The starting design is a 115-residue nanobody with no reliably predicted placement on its target, the ribosome assembly RNA-binding protein YhbY from Myxococcia.

Target: MSSKLTPRQLRDLRGQGHKLKALVRIGKDGINDSVIAAVDRALSDHELVKVKLIQGCLLDKDEAAQALAKDTRSILVQRIGRTSLLFRKKPPEKKQEKKPVKKPVKKLGGKLGGKPGRKPGKRPLRKDR

Starting design: QVQLVESGGGLVQAGGSLRLSCAASGFTIGRYYTAWYRQAPGKEREWVAAIGSRDGDTKYADSVKGRFTISRDNAKNTVYLQMNSLKPEDTAVYYCYVLPDRAYWGQGTQVTVSA

All structures and binding changes here are computed, not measured. Residues are numbered sequentially along each chain, not by an antibody scheme. Substitutions are always in the binder, and each variant is compared with the working design, the best so far.

Do Y32W and L99T favour predicted binding or disfavour it?

Result: They disfavour it. CDR1 gains a larger ring and CDR3 a smaller, more polar side chain. Neither design docks convincingly, so contacts cannot explain the decline, and the starting design stays.

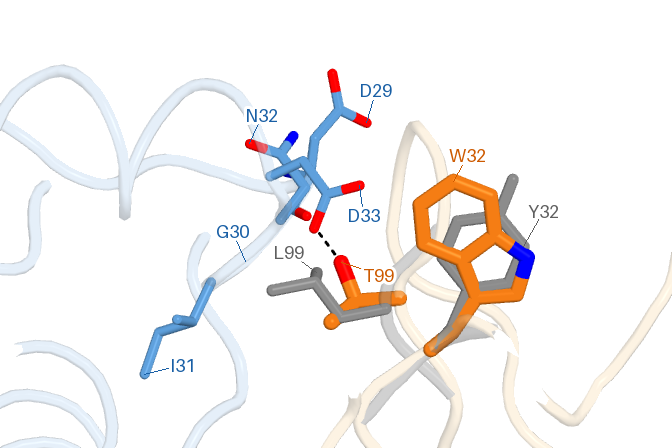
Y32W and L99T near target D29 to D33, with the old binder overlaid on the new pose, old side chains gray, new ones orange and target residues blue. Only one of the repeated predictions is pictured each time, with dashes for its possible hydrogen bonds; some don't hold up in repeat predictions, and the text doesn't count them.

Are R102G and A103Q bad news for predicted binding?

Result: Yes, they are. CDR3 loses a positive charge and gains an amide, but placement remains uncertain and offers no explanation. Neither substitution is kept.

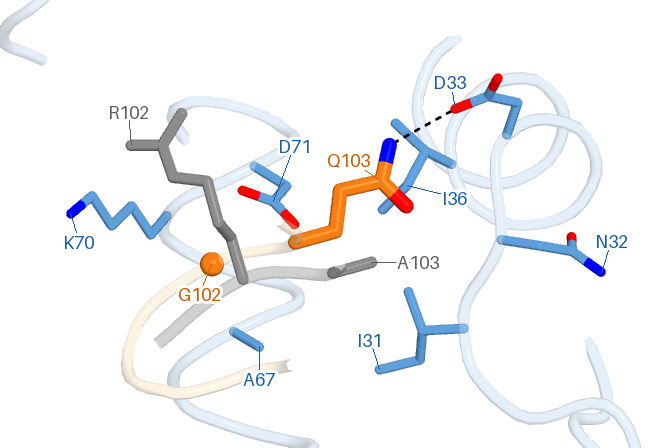
R102G and A103Q with target I31, D33, K70 and D71.

Is the variant with G52A and A103R predicted to bind worse than the working design?

Result: No, far better. The binder now takes a definite position. In CDR2, A52 rests against target L58. In CDR3, R103 lies against target I31 and I36 and forms salt bridges with D33 and D71, surroundings that suit arginine's long stem and charged tip. Their separate contributions are unresolved, and both enter the working design.

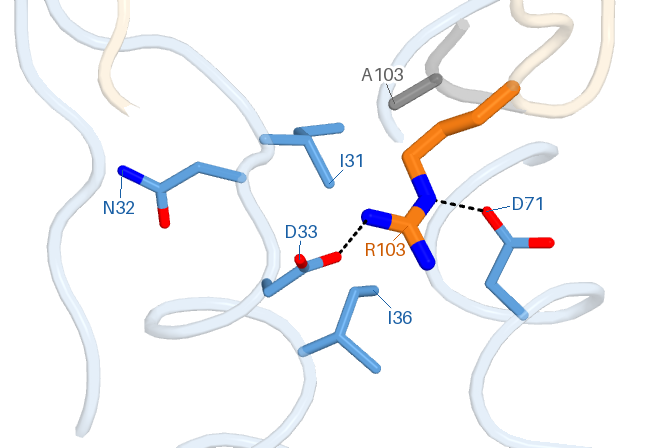
A103R among target I31, D33, I36 and D71.

Is the binder expected to bind better with Y33I?

Result: No, far worse. Y33 in CDR1 lies against target loop residues L58 and L59, and with isoleucine the placement becomes uncertain. A branched side chain probably cannot cover these leucines as the broad ring does.

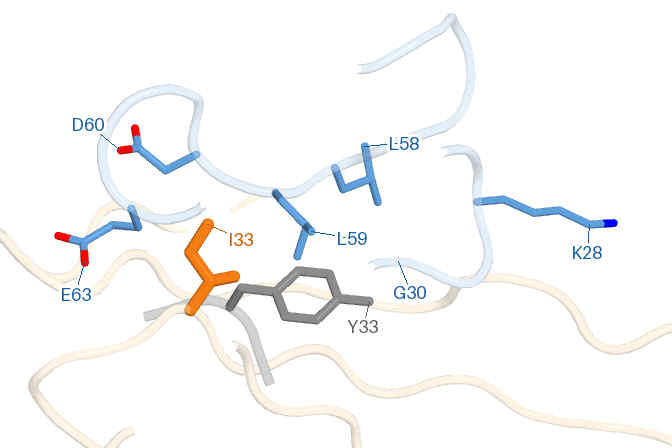
Y33I beside target L58, L59 and D60.

Do D57T and P100F favour modelled binding or disfavour it?

Result: Neither, it seems. Binder T57 sits against target L58, which D57 only grazes, while F100, like the proline, merely brushes target E63. Binder L99 also gains contact with target I31. The extra packing brings no clear benefit, and the pair is not kept.

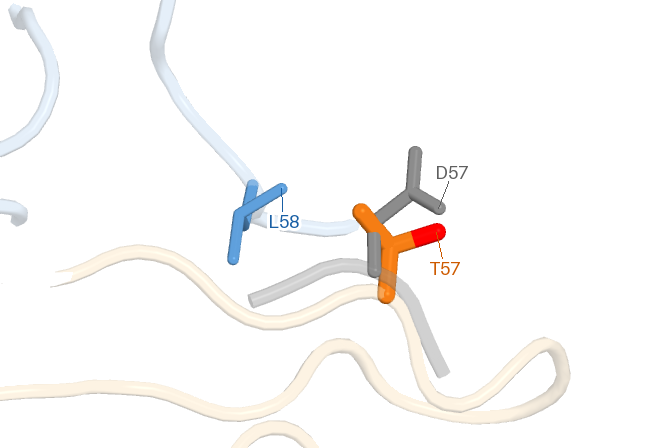
D57T beside target L58.

Is R54S bad news for predicted binding?

Result: No, neither good nor bad. R54 in CDR2 only skims target D60, and serine makes no lasting contact, suggesting that this arginine contributes little. The working design is unchanged.

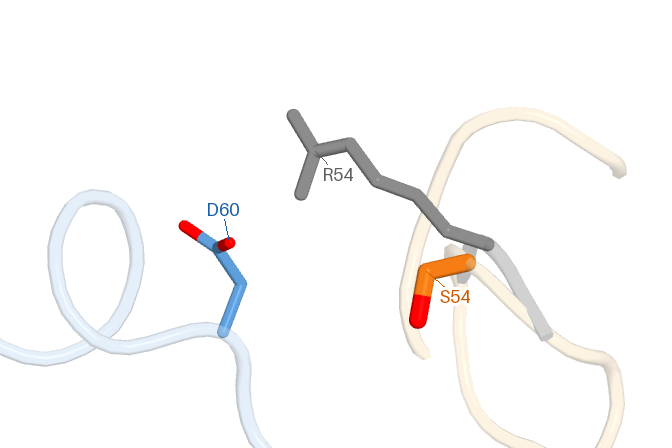
R54S near target D60.

Is the variant with D57N and R103K predicted to bind worse than the working design?

Result: Yes, far worse. Beforehand, binder D57 grazes target L58 and R103 bridges target D33 and D71; afterwards, no dependable pose emerges. Lysine may not span both acids as arginine can, though D57N could share the blame.

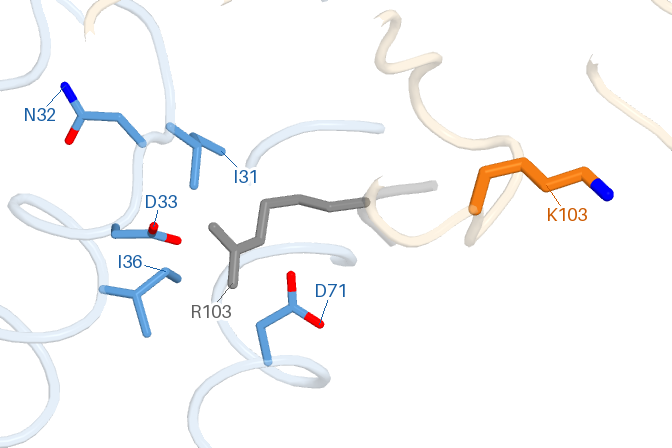
R103K overlaid on the earlier pose, with target I31, D33 and D71.

Does the binder bind better with K59W, as modelled?

Result: No, far worse. K59 in CDR2 runs alongside target G56 and L58, whereas the tryptophan variant has no clear placement. A rigid double ring may fit poorly where a flexible chain follows the loop.

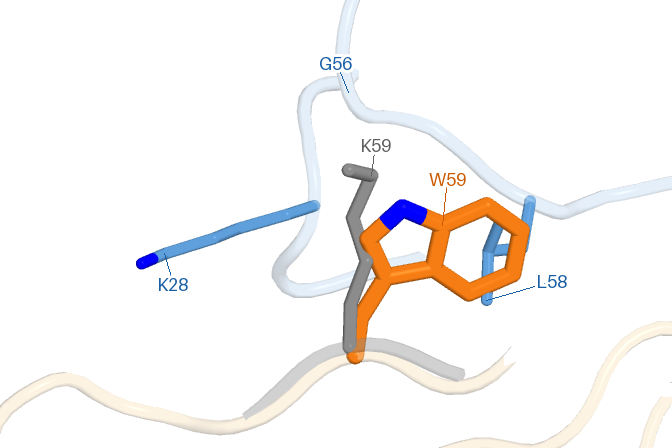
K59W overlaid on the earlier pose, with target K28, G56 and L58.

Does R103Q favour predicted binding or disfavour it?

Result: It strongly disfavours it. Glutamine touches target N32, hydrogen-bonds to D33 and has a backbone hydrogen bond with D71, but both salt bridges disappear. Binder D62 also loses its salt bridge to target K28, and R102 its contact with target K70. New contacts from binder W47 and Y97 do not compensate. Neutral hydrogen bonding seems a poor replacement for arginine's charge and reach.

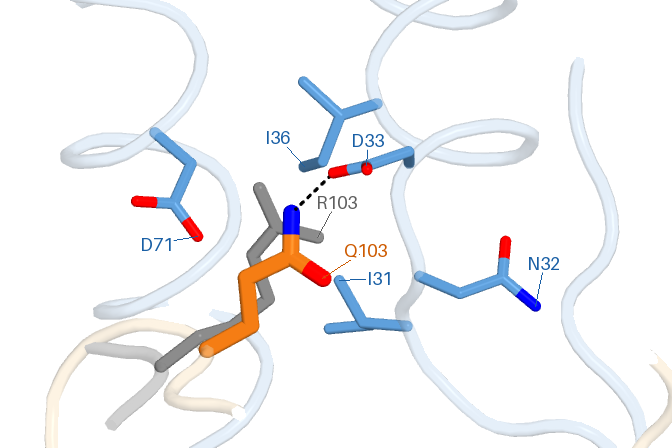
R103Q with target N32, D33 and D71.

Is the binder expected to bind better with A52F?

Result: No, far worse. Binder A52 meets target L58 with just a methyl group, and phenylalanine leaves the docking unresolved. There is probably too little room for a ring.

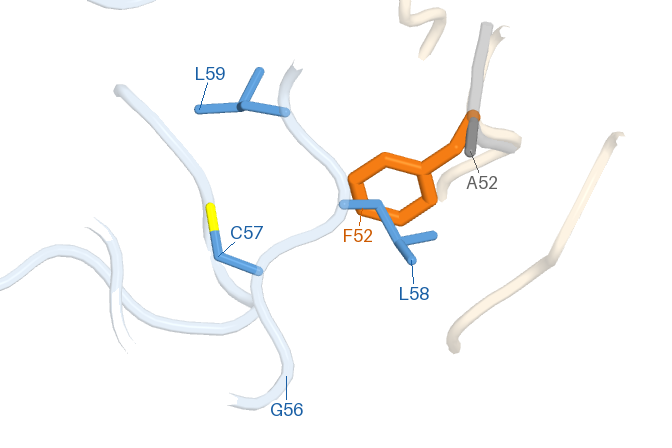
A52F overlaid on the earlier pose, with target G56 to L59.

Does L99K favour computed binding or disfavour it?

Result: It strongly disfavours it. Binder L99 nestles against target L59 and A67, and lysine leaves no trustworthy pose. The likely cost is burying a charge against nonpolar side chains.

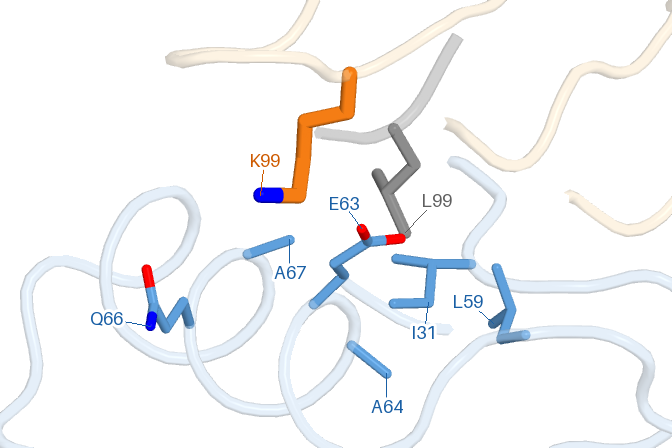
L99K overlaid on the earlier pose, with target L59, A64 and A67.

Is D101L bad news for predicted binding?

Result: Yes, very bad news. Binder D101 forms a salt bridge with target K70, while the leucine variant cannot be placed reliably. The cause need not be the lost charge, since a bulky nonpolar group may simply suit this part of CDR3 poorly.

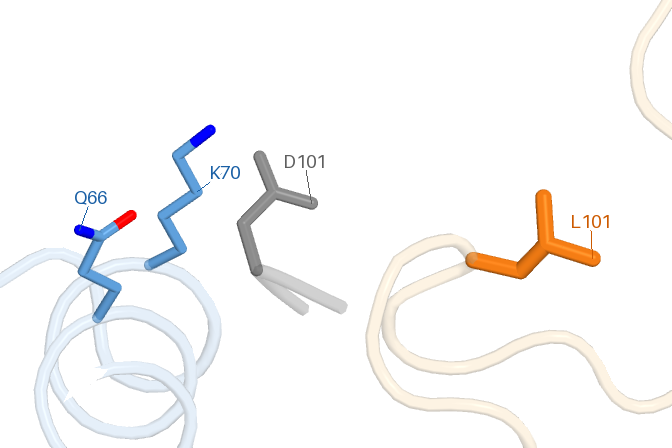
D101L overlaid on the earlier pose, with target Q66 and K70.

Is the A52E variant predicted to bind worse than the working design?

Result: Yes, far worse. Alanine's fit against target L58 gives way to an uncertain placement. Glutamate adds charge as well as size, but its decline and phenylalanine's together suggest a tight space.

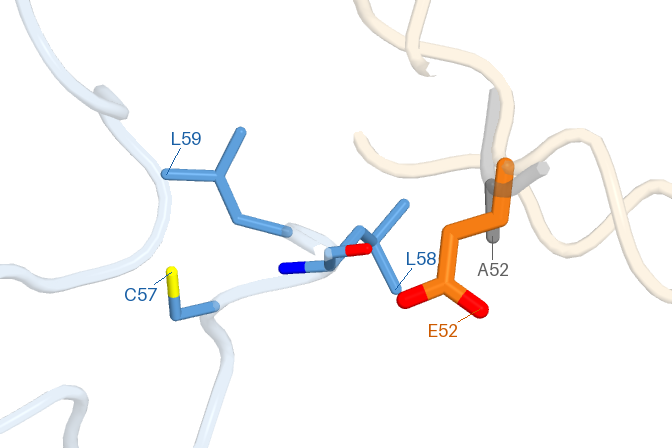
A52E overlaid on the earlier pose, with target C57, L58 and L59.

Is the binder expected to bind better with R31N and D101G?

Result: Yes, better. Binder R31 only brushes target E63, and N31 has no regular partner. G101 trades the salt bridge to target K70 for a backbone-to-backbone hydrogen bond with target A67, while binder R102 now sits near the like-charged K70. Glycine may let CDR3 approach the helix more closely, although neither substitution is tested alone. Both join the working design.

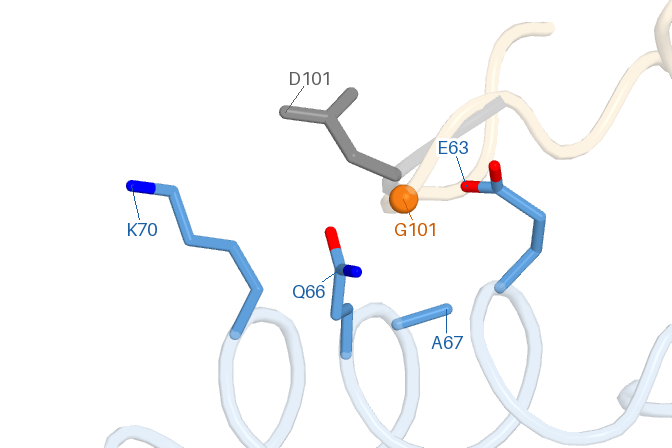
D101G with target E63, A67 and K70.

Do A52D and Y97W favour predicted binding or disfavour it?

Result: They strongly disfavour it. Binder A52 contacts target L58, and Y97 hydrogen-bonds to the backbone of target I31; the variant has no settled pose. Aspartate may crowd position 52, and tryptophan lacks tyrosine's hydroxyl, so either could be responsible.

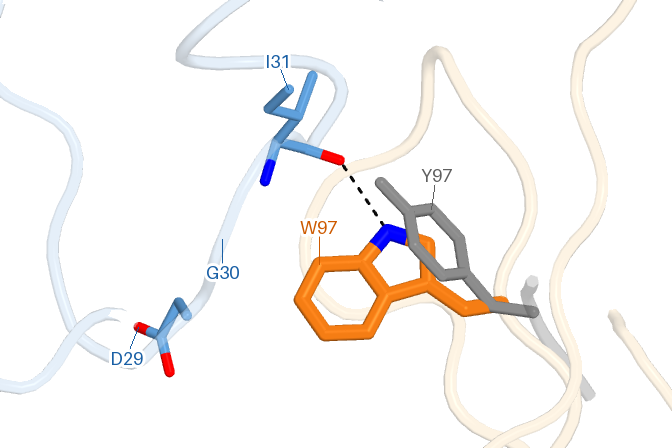
Y97W beside target D29, G30 and I31.

Are Y33S and Y97F bad news for modelled binding?

Result: Yes, very bad news. Serine removes the ring that covers target L58 and L59, phenylalanine removes the hydroxyl available to target I31's backbone, and docking becomes doubtful. Given Y33I, losing the ring might suffice, so the hydroxyl's own value stays unknown.

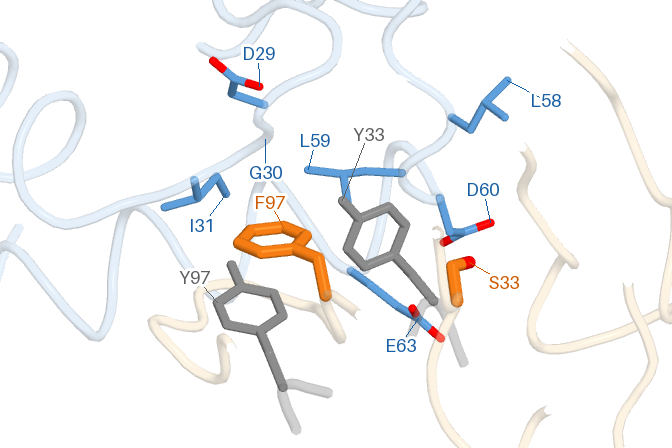
Y33S and Y97F with target I31, L58 and L59.

Is the variant with Y32R and L99K predicted to bind worse than the working design?

Result: Yes, far worse. Binder Y32 leans on target E63, and L99 on target A64 and A67, but the variant finds no convincing position. L99K is already damaging alone, so this says little about Y32R.

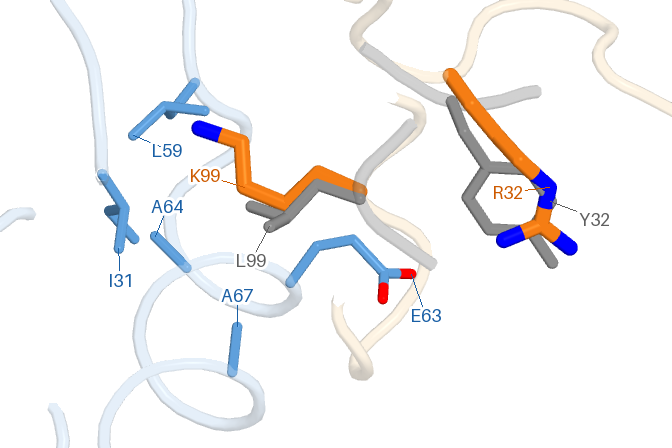
Y32R and L99K overlaid on the earlier pose, with target E63, A64 and A67.

Does the binder bind better with P100R, as modelled?

Result: Yes, better. Binder P100 has no consistent contact, and arginine only grazes target E63. Elsewhere, target D60 gains a hydrogen bond from binder S53 and a backbone hydrogen bond with binder Y33. Positive charge near this acidic stretch may help, or the benefit may be an indirect adjustment of the loops. P100R is kept.

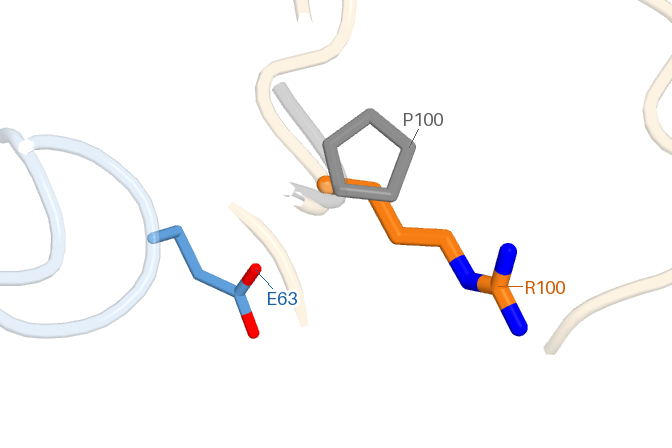
P100R near target E63.

The best design overall carries R31N, G52A, P100R, D101G and A103R. It has a confidently modelled interface and is predicted to bind far better than the start.

Final design: QVQLVESGGGLVQAGGSLRLSCAASGFTIGNYYTAWYRQAPGKEREWVAAIASRDGDTKYADSVKGRFTISRDNAKNTVYLQMNSLKPEDTAVYYCYVLRGRRYWGQGTQVTVSA

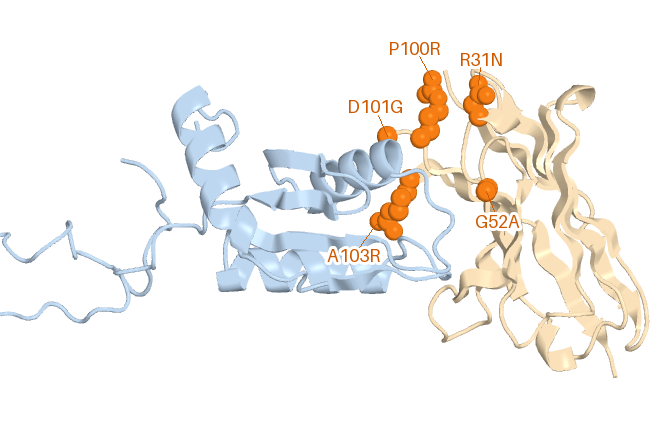
The final complex, with the target pale blue, the binder pale orange and side chains that differ from the start as orange spheres.

The predictions favour a binder that covers the target's L58 and L59 loop and reaches its D33 and D71 acid pair. That means an aromatic ring at binder position 33, a small alanine at 52, a slender lysine at 59, a nonpolar leucine at 99 and arginine at 103. Near the target helix bearing E63 and A67, they favour arginine at 100 and glycine at 101, the latter tested only alongside N31. Binder Y97 and framework residues Y37, W47, Y60 and D62 engage the target's K28 to N32 loop, though their individual importance is untested.

The predictions argue against bulk at 52 or 59, losing the ring at 33, lysine at 99, leucine at 101 and neutralising 103. Even lysine at 103, tried only with D57N, deserves caution.